# Recognition of a TetR/AcrR regulator by a helical minibinder

An asparagine stood out among the largely hydrophobic residues at the middle of this site, offering a hydrogen bond to the binder's backbone. It belonged to the target, a TetR/AcrR family transcriptional regulator from Micrococcaceae. None of the binders described here was made or assayed; their structures and binding effects were all computed.

Target sequence: MTDLPETAPSGRNAVGRPVVAVLSTERIAEAALEMIDGGRDFSMRSLARSLGVSTPSLYYHVQNKNELANLIRNLLISRQSIPPSPMEDWMEEVRALVTSIWEAYSSHPRLVVLLMDSPLSSTAATAIYDRIAKALRKAGLDDYSTAIALEVLDGFALGNGLGHVRPADSWGDTEPGSALDDAVGAWNRRPGTMKVAFEVGLNALLNQIKSGGMFSGDAPVGDAIAGK

Starting minibinder, 84 residues: GDDDDDDDDDNQLPYSKRERKLLLLMMILGYFIGLVAVASDLANRIRNGEASAEEIEDALQYIILSIARIIRLIIDFIPVVNDD

Predicted complex (target, then binder):
Amino acid sequence: MTDLPETAPSGRNAVGRPVVAVLSTERIAEAALEMIDGGRDFSMRSLARSLGVSTPSLYYHVQNKNELANLIRNLLISRQSIPPSPMEDWMEEVRALVTSIWEAYSSHPRLVVLLMDSPLSSTAATAIYDRIAKALRKAGLDDYSTAIALEVLDGFALGNGLGHVRPADSWGDTEPGSALDDAVGAWNRRPGTMKVAFEVGLNALLNQIKSGGMFSGDAPVGDAIAGK
Amino acid sequence: GDDDDDDDDDNQLPYSKRERKLLLLMMILGYFIGLVAVASDLANRIRNGEASAEEIEDALQYIILSIARIIRLIIDFIPVVNDD
């Protein structure tokens, strides 16, 4: 006969090992993300172990890695400071949403491997890309050009997010107190430097979209091929 | 062998060799997209007389850093391809 202590807030309850709050998809996603960010081997079995539940119990809540990937996408989006409604200015809307994508990739580079192995798409992630698409249509792009711009923006954000690997990884061990160590430390204390570089490239992409350059869809050919 | 907890040598690395190859290619692509966009935007704004000196300097710095990063990633990519 087990009763969970309903008043104990939290997994530090000393009475029993886990008088765990009810296992939820949010708790599962949080644990998985922590494991992946920590660089340890990740599997559904090791995840169940970290949660203190049986593997079958975990599968009752999350049937496979693809479903888990979608839960993690939803969690990441819920943590982002994304405007709740579309902004009036299409450029600022795209900027905000693509920056959120970049921040997710740059904050969780090890997660990208899981997400790339999992075919598609959380409801929340789809909604973000739909908002970007709507903003691009507001900018005057047709359906074909919108699709191309989405791929370009996503590839830019992903690649630049992955390249956000801290310089410490690039230099390995430095001798404490050396000039190199001081320089690496100063760089690591300036995490915004990589964001500034991202913002310069993003601004250039948005300007290309605004000017109707390579993203305008070359109107007549694209329309004729699509049958209109 | 799907999600088994496999602790052998292949599972001790953060990324498999395939995953590293893909990640390197995606980084190269992302930096290349930015490089082309910034270069094109700079050229257009100079032609139109719309670029401030600060904007030109930022664009040139970005271009130089992007080229350096792409070269480094290509160098890092060569050993990964050869291991396949």

The binder's first helix supplied most of the interface. Its Leu22, Leu23, Met26 and Met27 covered a patch formed by the target's Val112, Val113, Met116, Leu158 and Leu162, and its Gly30 made the backbone bond to that asparagine, Asn160. Farther along, Ile33, Ala37 and Val38, with Tyr62 from the second helix, met a target surface that included Phe156, Val200, Ala204 and Leu205.

Each design was made by editing the template, meaning the best design up to that point, and was judged against it.

## The leading loop and the ends of the first helix

With Y15F, predicted affinity stayed about level. In the binder's leading loop, Tyr15 had rested against the target's Arg110 and Val113. Phenylalanine, the same ring without its hydroxyl, kept Val113 and exchanged Arg110 for Val165. The trade appeared even, and tyrosine was retained.

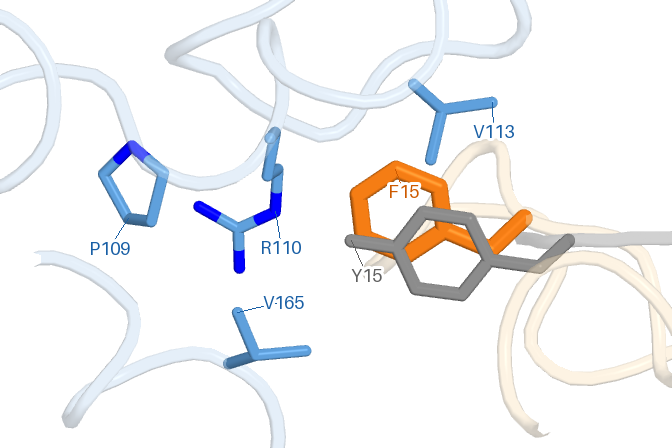
Y15F, with the old side chain in gray, the new one in orange, and target residues Pro109, Arg110, Val113 and Val165 in blue. These views use one predicted model apiece and draw its polar contacts as dashes; the text goes by what most predictions agree on, which may be fewer bonds.

Grafting V38I onto the template loosened its modelled grip on the target. Val38, on the first helix, had sat against the target's Val200 and Ala204. Isoleucine also reached Gly201, while binder Arg69 picked up target Met194. These gains did not explain the setback, though the extra carbon may have crowded a close fit between helices. Valine stayed.

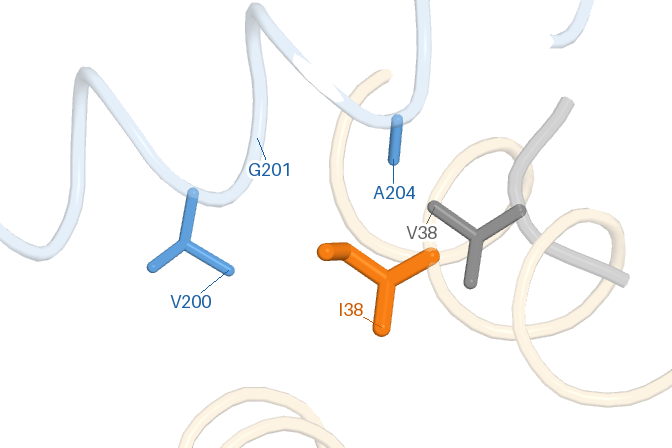
V38I beside target residues Val200, Gly201 and Ala204.

N11R, when placed in the template, left predicted binding about where it was. Neither asparagine nor arginine at this loop position made lasting contact with the target, so the new charge had no evident partner there. Binder Tyr15 lost touch with target Val113, and the edit was set aside.

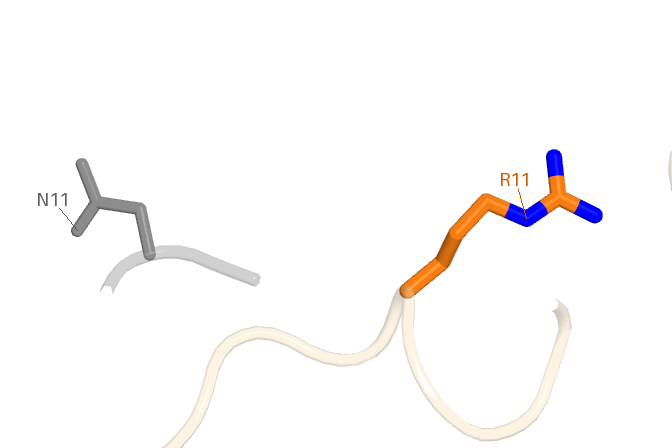
N11R, with the old binder laid onto the new pose and no target residue near enough to draw.

Predicted affinity rose with L22F. On the first helix, Leu22 had touched the target's Met116, whereas phenylalanine spanned both Met116 and Val112. The pose shifted: binder Pro14 gained a backbone hydrogen bond to target Arg110, and binder Arg18 and Glu19 closed on Met116 as Met26 withdrew from it. The broad ring probably covered this hydrophobic patch more fully than leucine could. This design became the template.

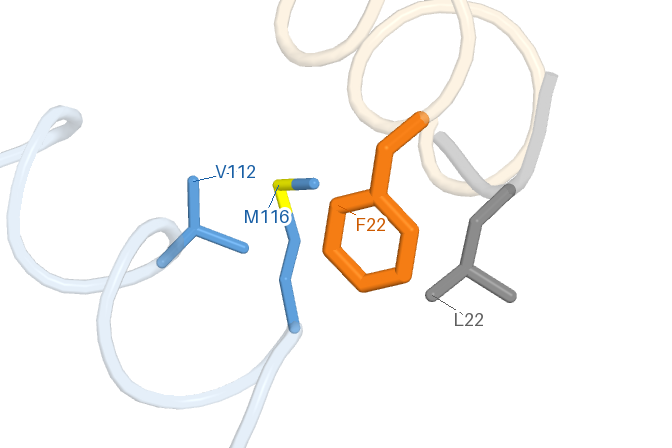
L22F beside target residues Val112 and Met116.

Introducing D10Q left the template's computed grip essentially unchanged. The edit removed a negative charge from the binder's acidic loop, where neither aspartate nor glutamine steadily engaged the target. The bond from binder Pro14 to target Arg110 disappeared at no apparent cost, suggesting that it contributed little. Aspartate was kept.

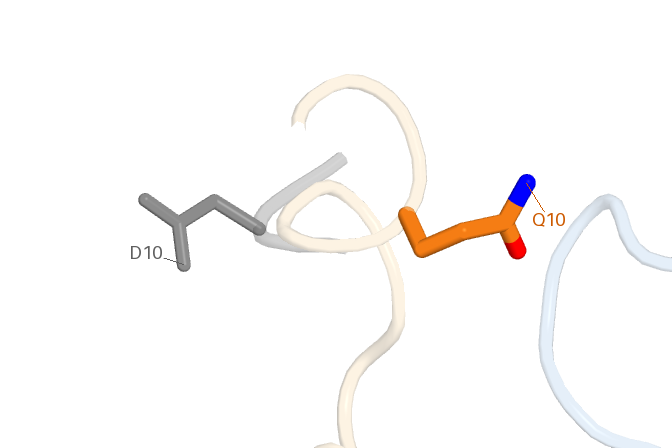
D10Q, with the old binder superimposed on the new pose and no target residue within drawing range.

## The second helix and the central asparagine

R72I, set into the second helix, made no real difference to predicted binding. Arg72 had lain against the target's Trp171, while the shorter, branched isoleucine only grazed Pro167 and Leu180. The backbone bond from binder Pro14 was again absent. The tryptophan contact seemed dispensable, but the edit offered no gain and was not adopted.

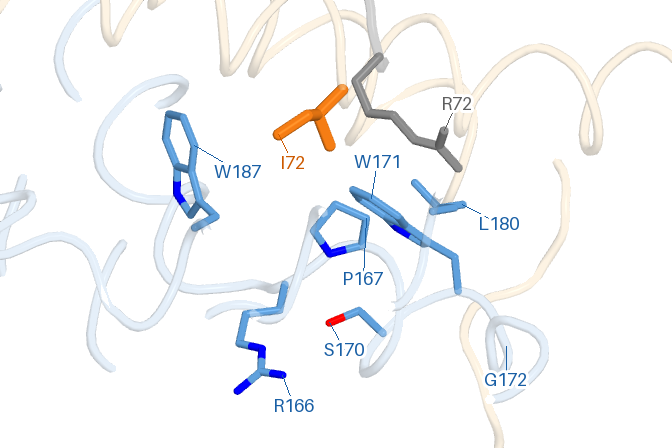
R72I among target residues including Arg166, Pro167, Trp171 and Leu180.

For Y31N, the affinity prediction was roughly flat. Midway along the first helix, Tyr31 had leaned on the target's Asn160, whereas the smaller asparagine merely brushed it and Gly159. Contacts were reshuffled elsewhere: binder Leu13 found target Asp41, binder Leu65 found Val184, and binder Leu23 moved from Val112 to Val113. Binder Glu19 left target Met116, and the Pro14 bond lapsed. Gains may have offset losses, and the template stood.

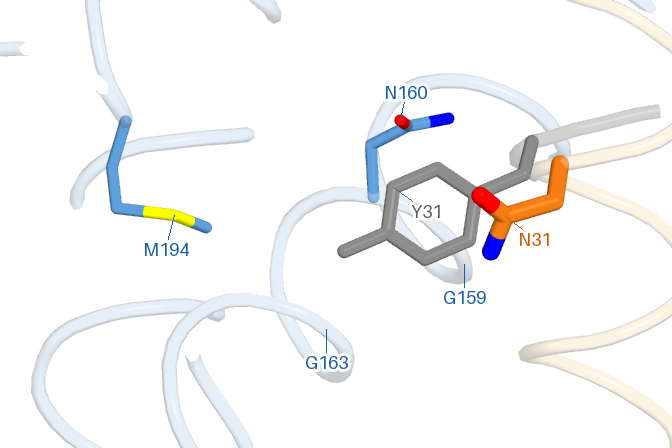
Y31N near target residues Gly159, Asn160, Gly163 and Met194.

Grafting Y62L onto the template weakened its predicted hold. Leucine on the second helix met the same target residues as tyrosine, Ala197 and Val200. The Pro14 bond was lost, but that had also happened in neutral designs, so the contacts gave no clear explanation. A large, flat ring may simply have covered this surface better. Tyrosine remained.

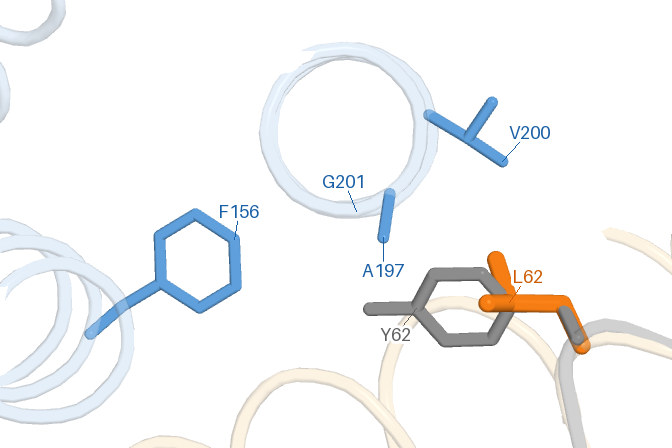
Y62L facing target residues Phe156, Ala197, Val200 and Gly201.

## The target loop around Pro167

R20Q, when placed in the template, shifted predicted binding favorably. Arg20, early in the first helix, had found no stable partner on the target, but glutamine settled against the target's Pro167. A neutral side chain plausibly approached this loop more easily than a positive one, since the loop carried its own charge at Arg166. The edit joined L22F in the template.

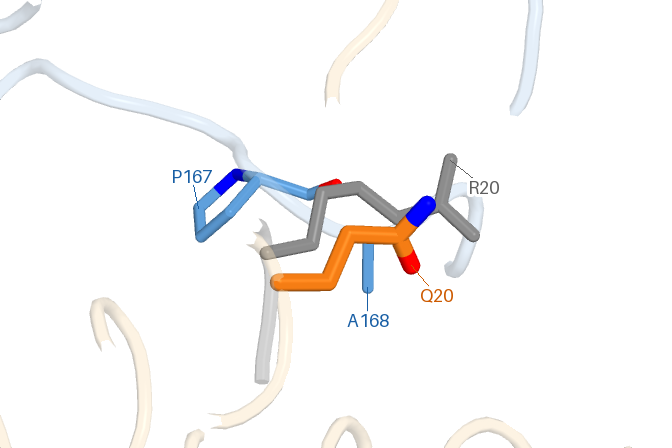
R20Q beside target residues Pro167 and Ala168.

Computed affinity held about steady with L24H. One helical turn beyond Gln20, the binder's Leu24 had also touched target Pro167, and histidine did the same. Binder Phe22 additionally reached target Val113, and binder Leu23 reached Val165, without net benefit. The position seemed to tolerate a more polar ring, but leucine was carried forward.

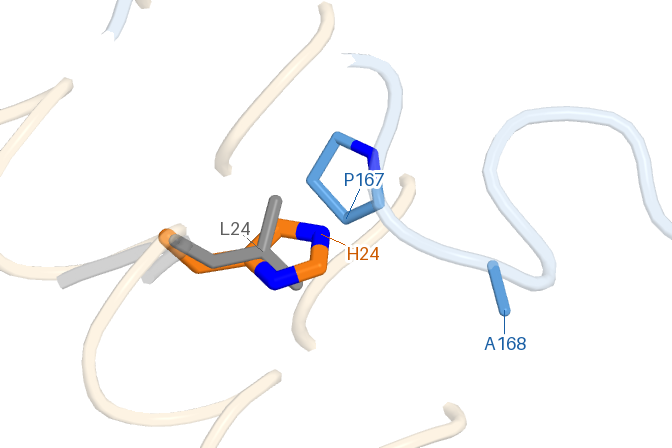
L24H next to target residues Pro167 and Ala168.

## The helical surface around Phe156 and Leu205

Building A37Q into the template greatly loosened its predicted grip. The methyl group of Ala37, on the first helix, had nestled against the target's Ala204 and Leu205. With glutamine, the binder could not be placed reliably, so no new contacts could be read. A likely cause was the cost of pressing a longer, polar side chain into a close hydrophobic fit. The edit was discarded.

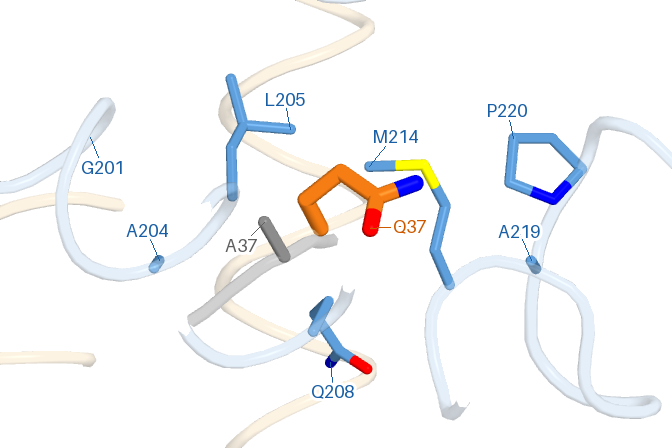
A37Q among target residues including Ala204, Leu205, Gln208 and Met214.

I33V, when placed in the template, shifted computed binding unfavorably. From the first helix, Ile33 had reached the target's Val152, Gly155, Phe156 and Leu205. Valine, shorter by a carbon, retained only Phe156 and Leu205. The pose moved, and binder Leu23 gained target Val165, but this apparently could not compensate for an underfilled hollow. Isoleucine stayed.

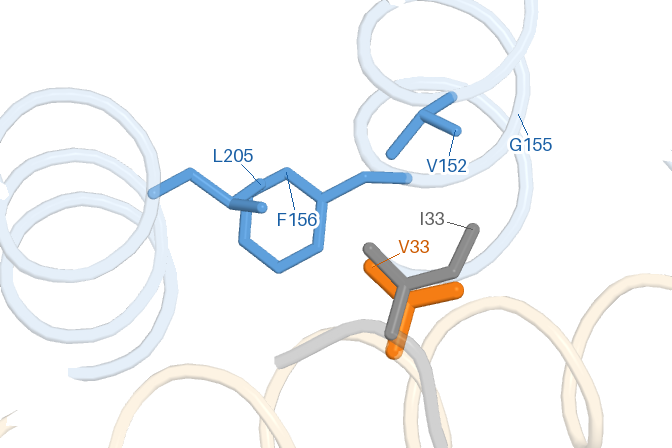
I33V with target residues Val152, Gly155, Phe156 and Leu205.

Predicted affinity fell steeply with Y62K. In the template, the ring of binder Tyr62 lay across the target's Ala197, Val200 and Gly201, whereas lysine yielded no trustworthy arrangement of the complex. Like leucine, it gave up the aromatic face, and it probably paid a further penalty for bringing a charge to a nonpolar surface. The template was unchanged.

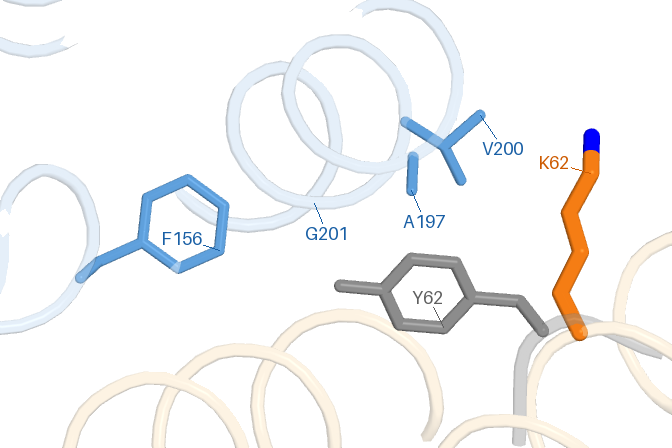
Y62K laid onto the earlier design's pose, with target residues Phe156, Ala197, Val200 and Gly201.

Grafting A37Y onto the template slackened its modelled hold. Unlike alanine, tyrosine missed the target's Ala204, although it kept Leu205 and extended to Val152, Gln208, Met214 and Phe215. Binder Leu23 also gained target Val165. The ring may have recovered some hydrophobic contact that glutamine could not, yet both results suggested that bulk here disturbed the close approach of the helices. Alanine was retained.

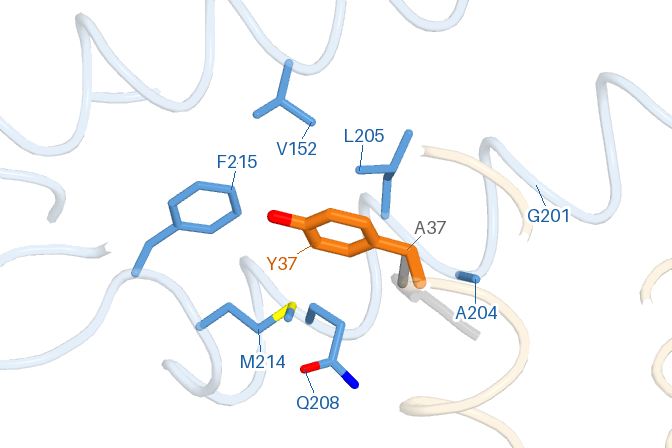
A37Y among target residues including Val152, Ala204, Leu205, Gln208, Met214 and Phe215.

## The loop edge at Arg166

Q20Y, set into the template, moved predicted binding for the worse. Binder Gln20 had rested on target Pro167, while tyrosine instead formed a hydrogen bond to Arg166. The pose shifted, and binder Met27 also met Arg166. Accommodating the ring may have cost more than an exposed hydrogen bond, which competes with water, could repay. Glutamine was kept.

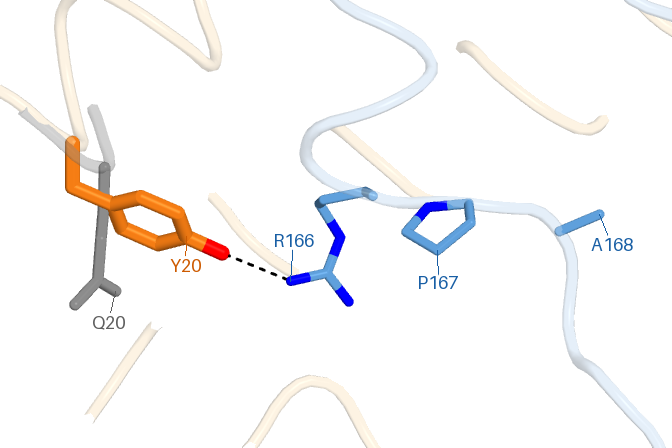
Q20Y beside target residues Arg166, Pro167 and Ala168.

## The interface as a whole

The best design carried L22F/R20Q. It was predicted to bind far better than the starting minibinder, and its interface was modelled with confidence.

Final sequence: GDDDDDDDDDNQLPYSKREQKFLLLMMILGYFIGLVAVASDLANRIRNGEASAEEIEDALQYIILSIARIIRLIIDFIPVVNDD

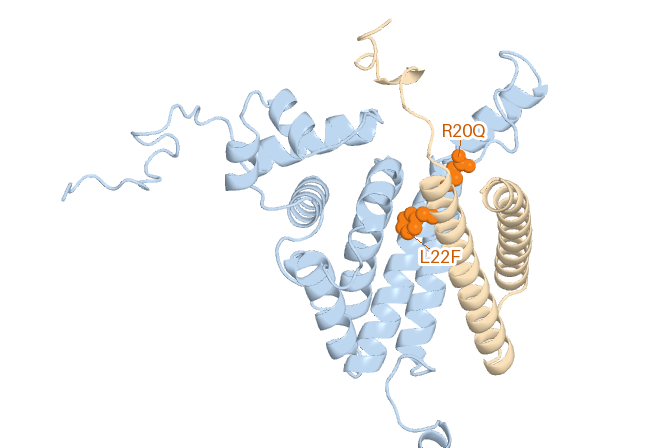
The whole final complex, with the target in pale blue, the binder in pale orange and the L22F/R20Q side chains as orange spheres.

The predictions favored a largely hydrophobic helix running from the target's Val112 and Met116 to its Ala204 and Leu205. At one end, the binder did best with an aromatic ring at position 22 and a neutral glutamine at 20, against target Pro167. Toward the other, it did best with the full reach of isoleucine at 33, a small alanine at 37, a compact valine at 38 and, from the second helix, tyrosine at 62. Hydrogen bonds from binder Gly30, Asp41 and Asn44 to target Asn160, Asn207 and Gln208, respectively, accompanied this packing, although no edit tested them.

The edits tried at binder positions 10, 11, 15, 24, 31 and 72 mattered little. The predictions argued against adding bulk at 37 or 38, shortening 33, placing arginine or tyrosine at 20, or replacing the ring at 62 with leucine. They argued most strongly against a polar amide at 37 or a positive charge at 62, where the target presented a nonpolar face.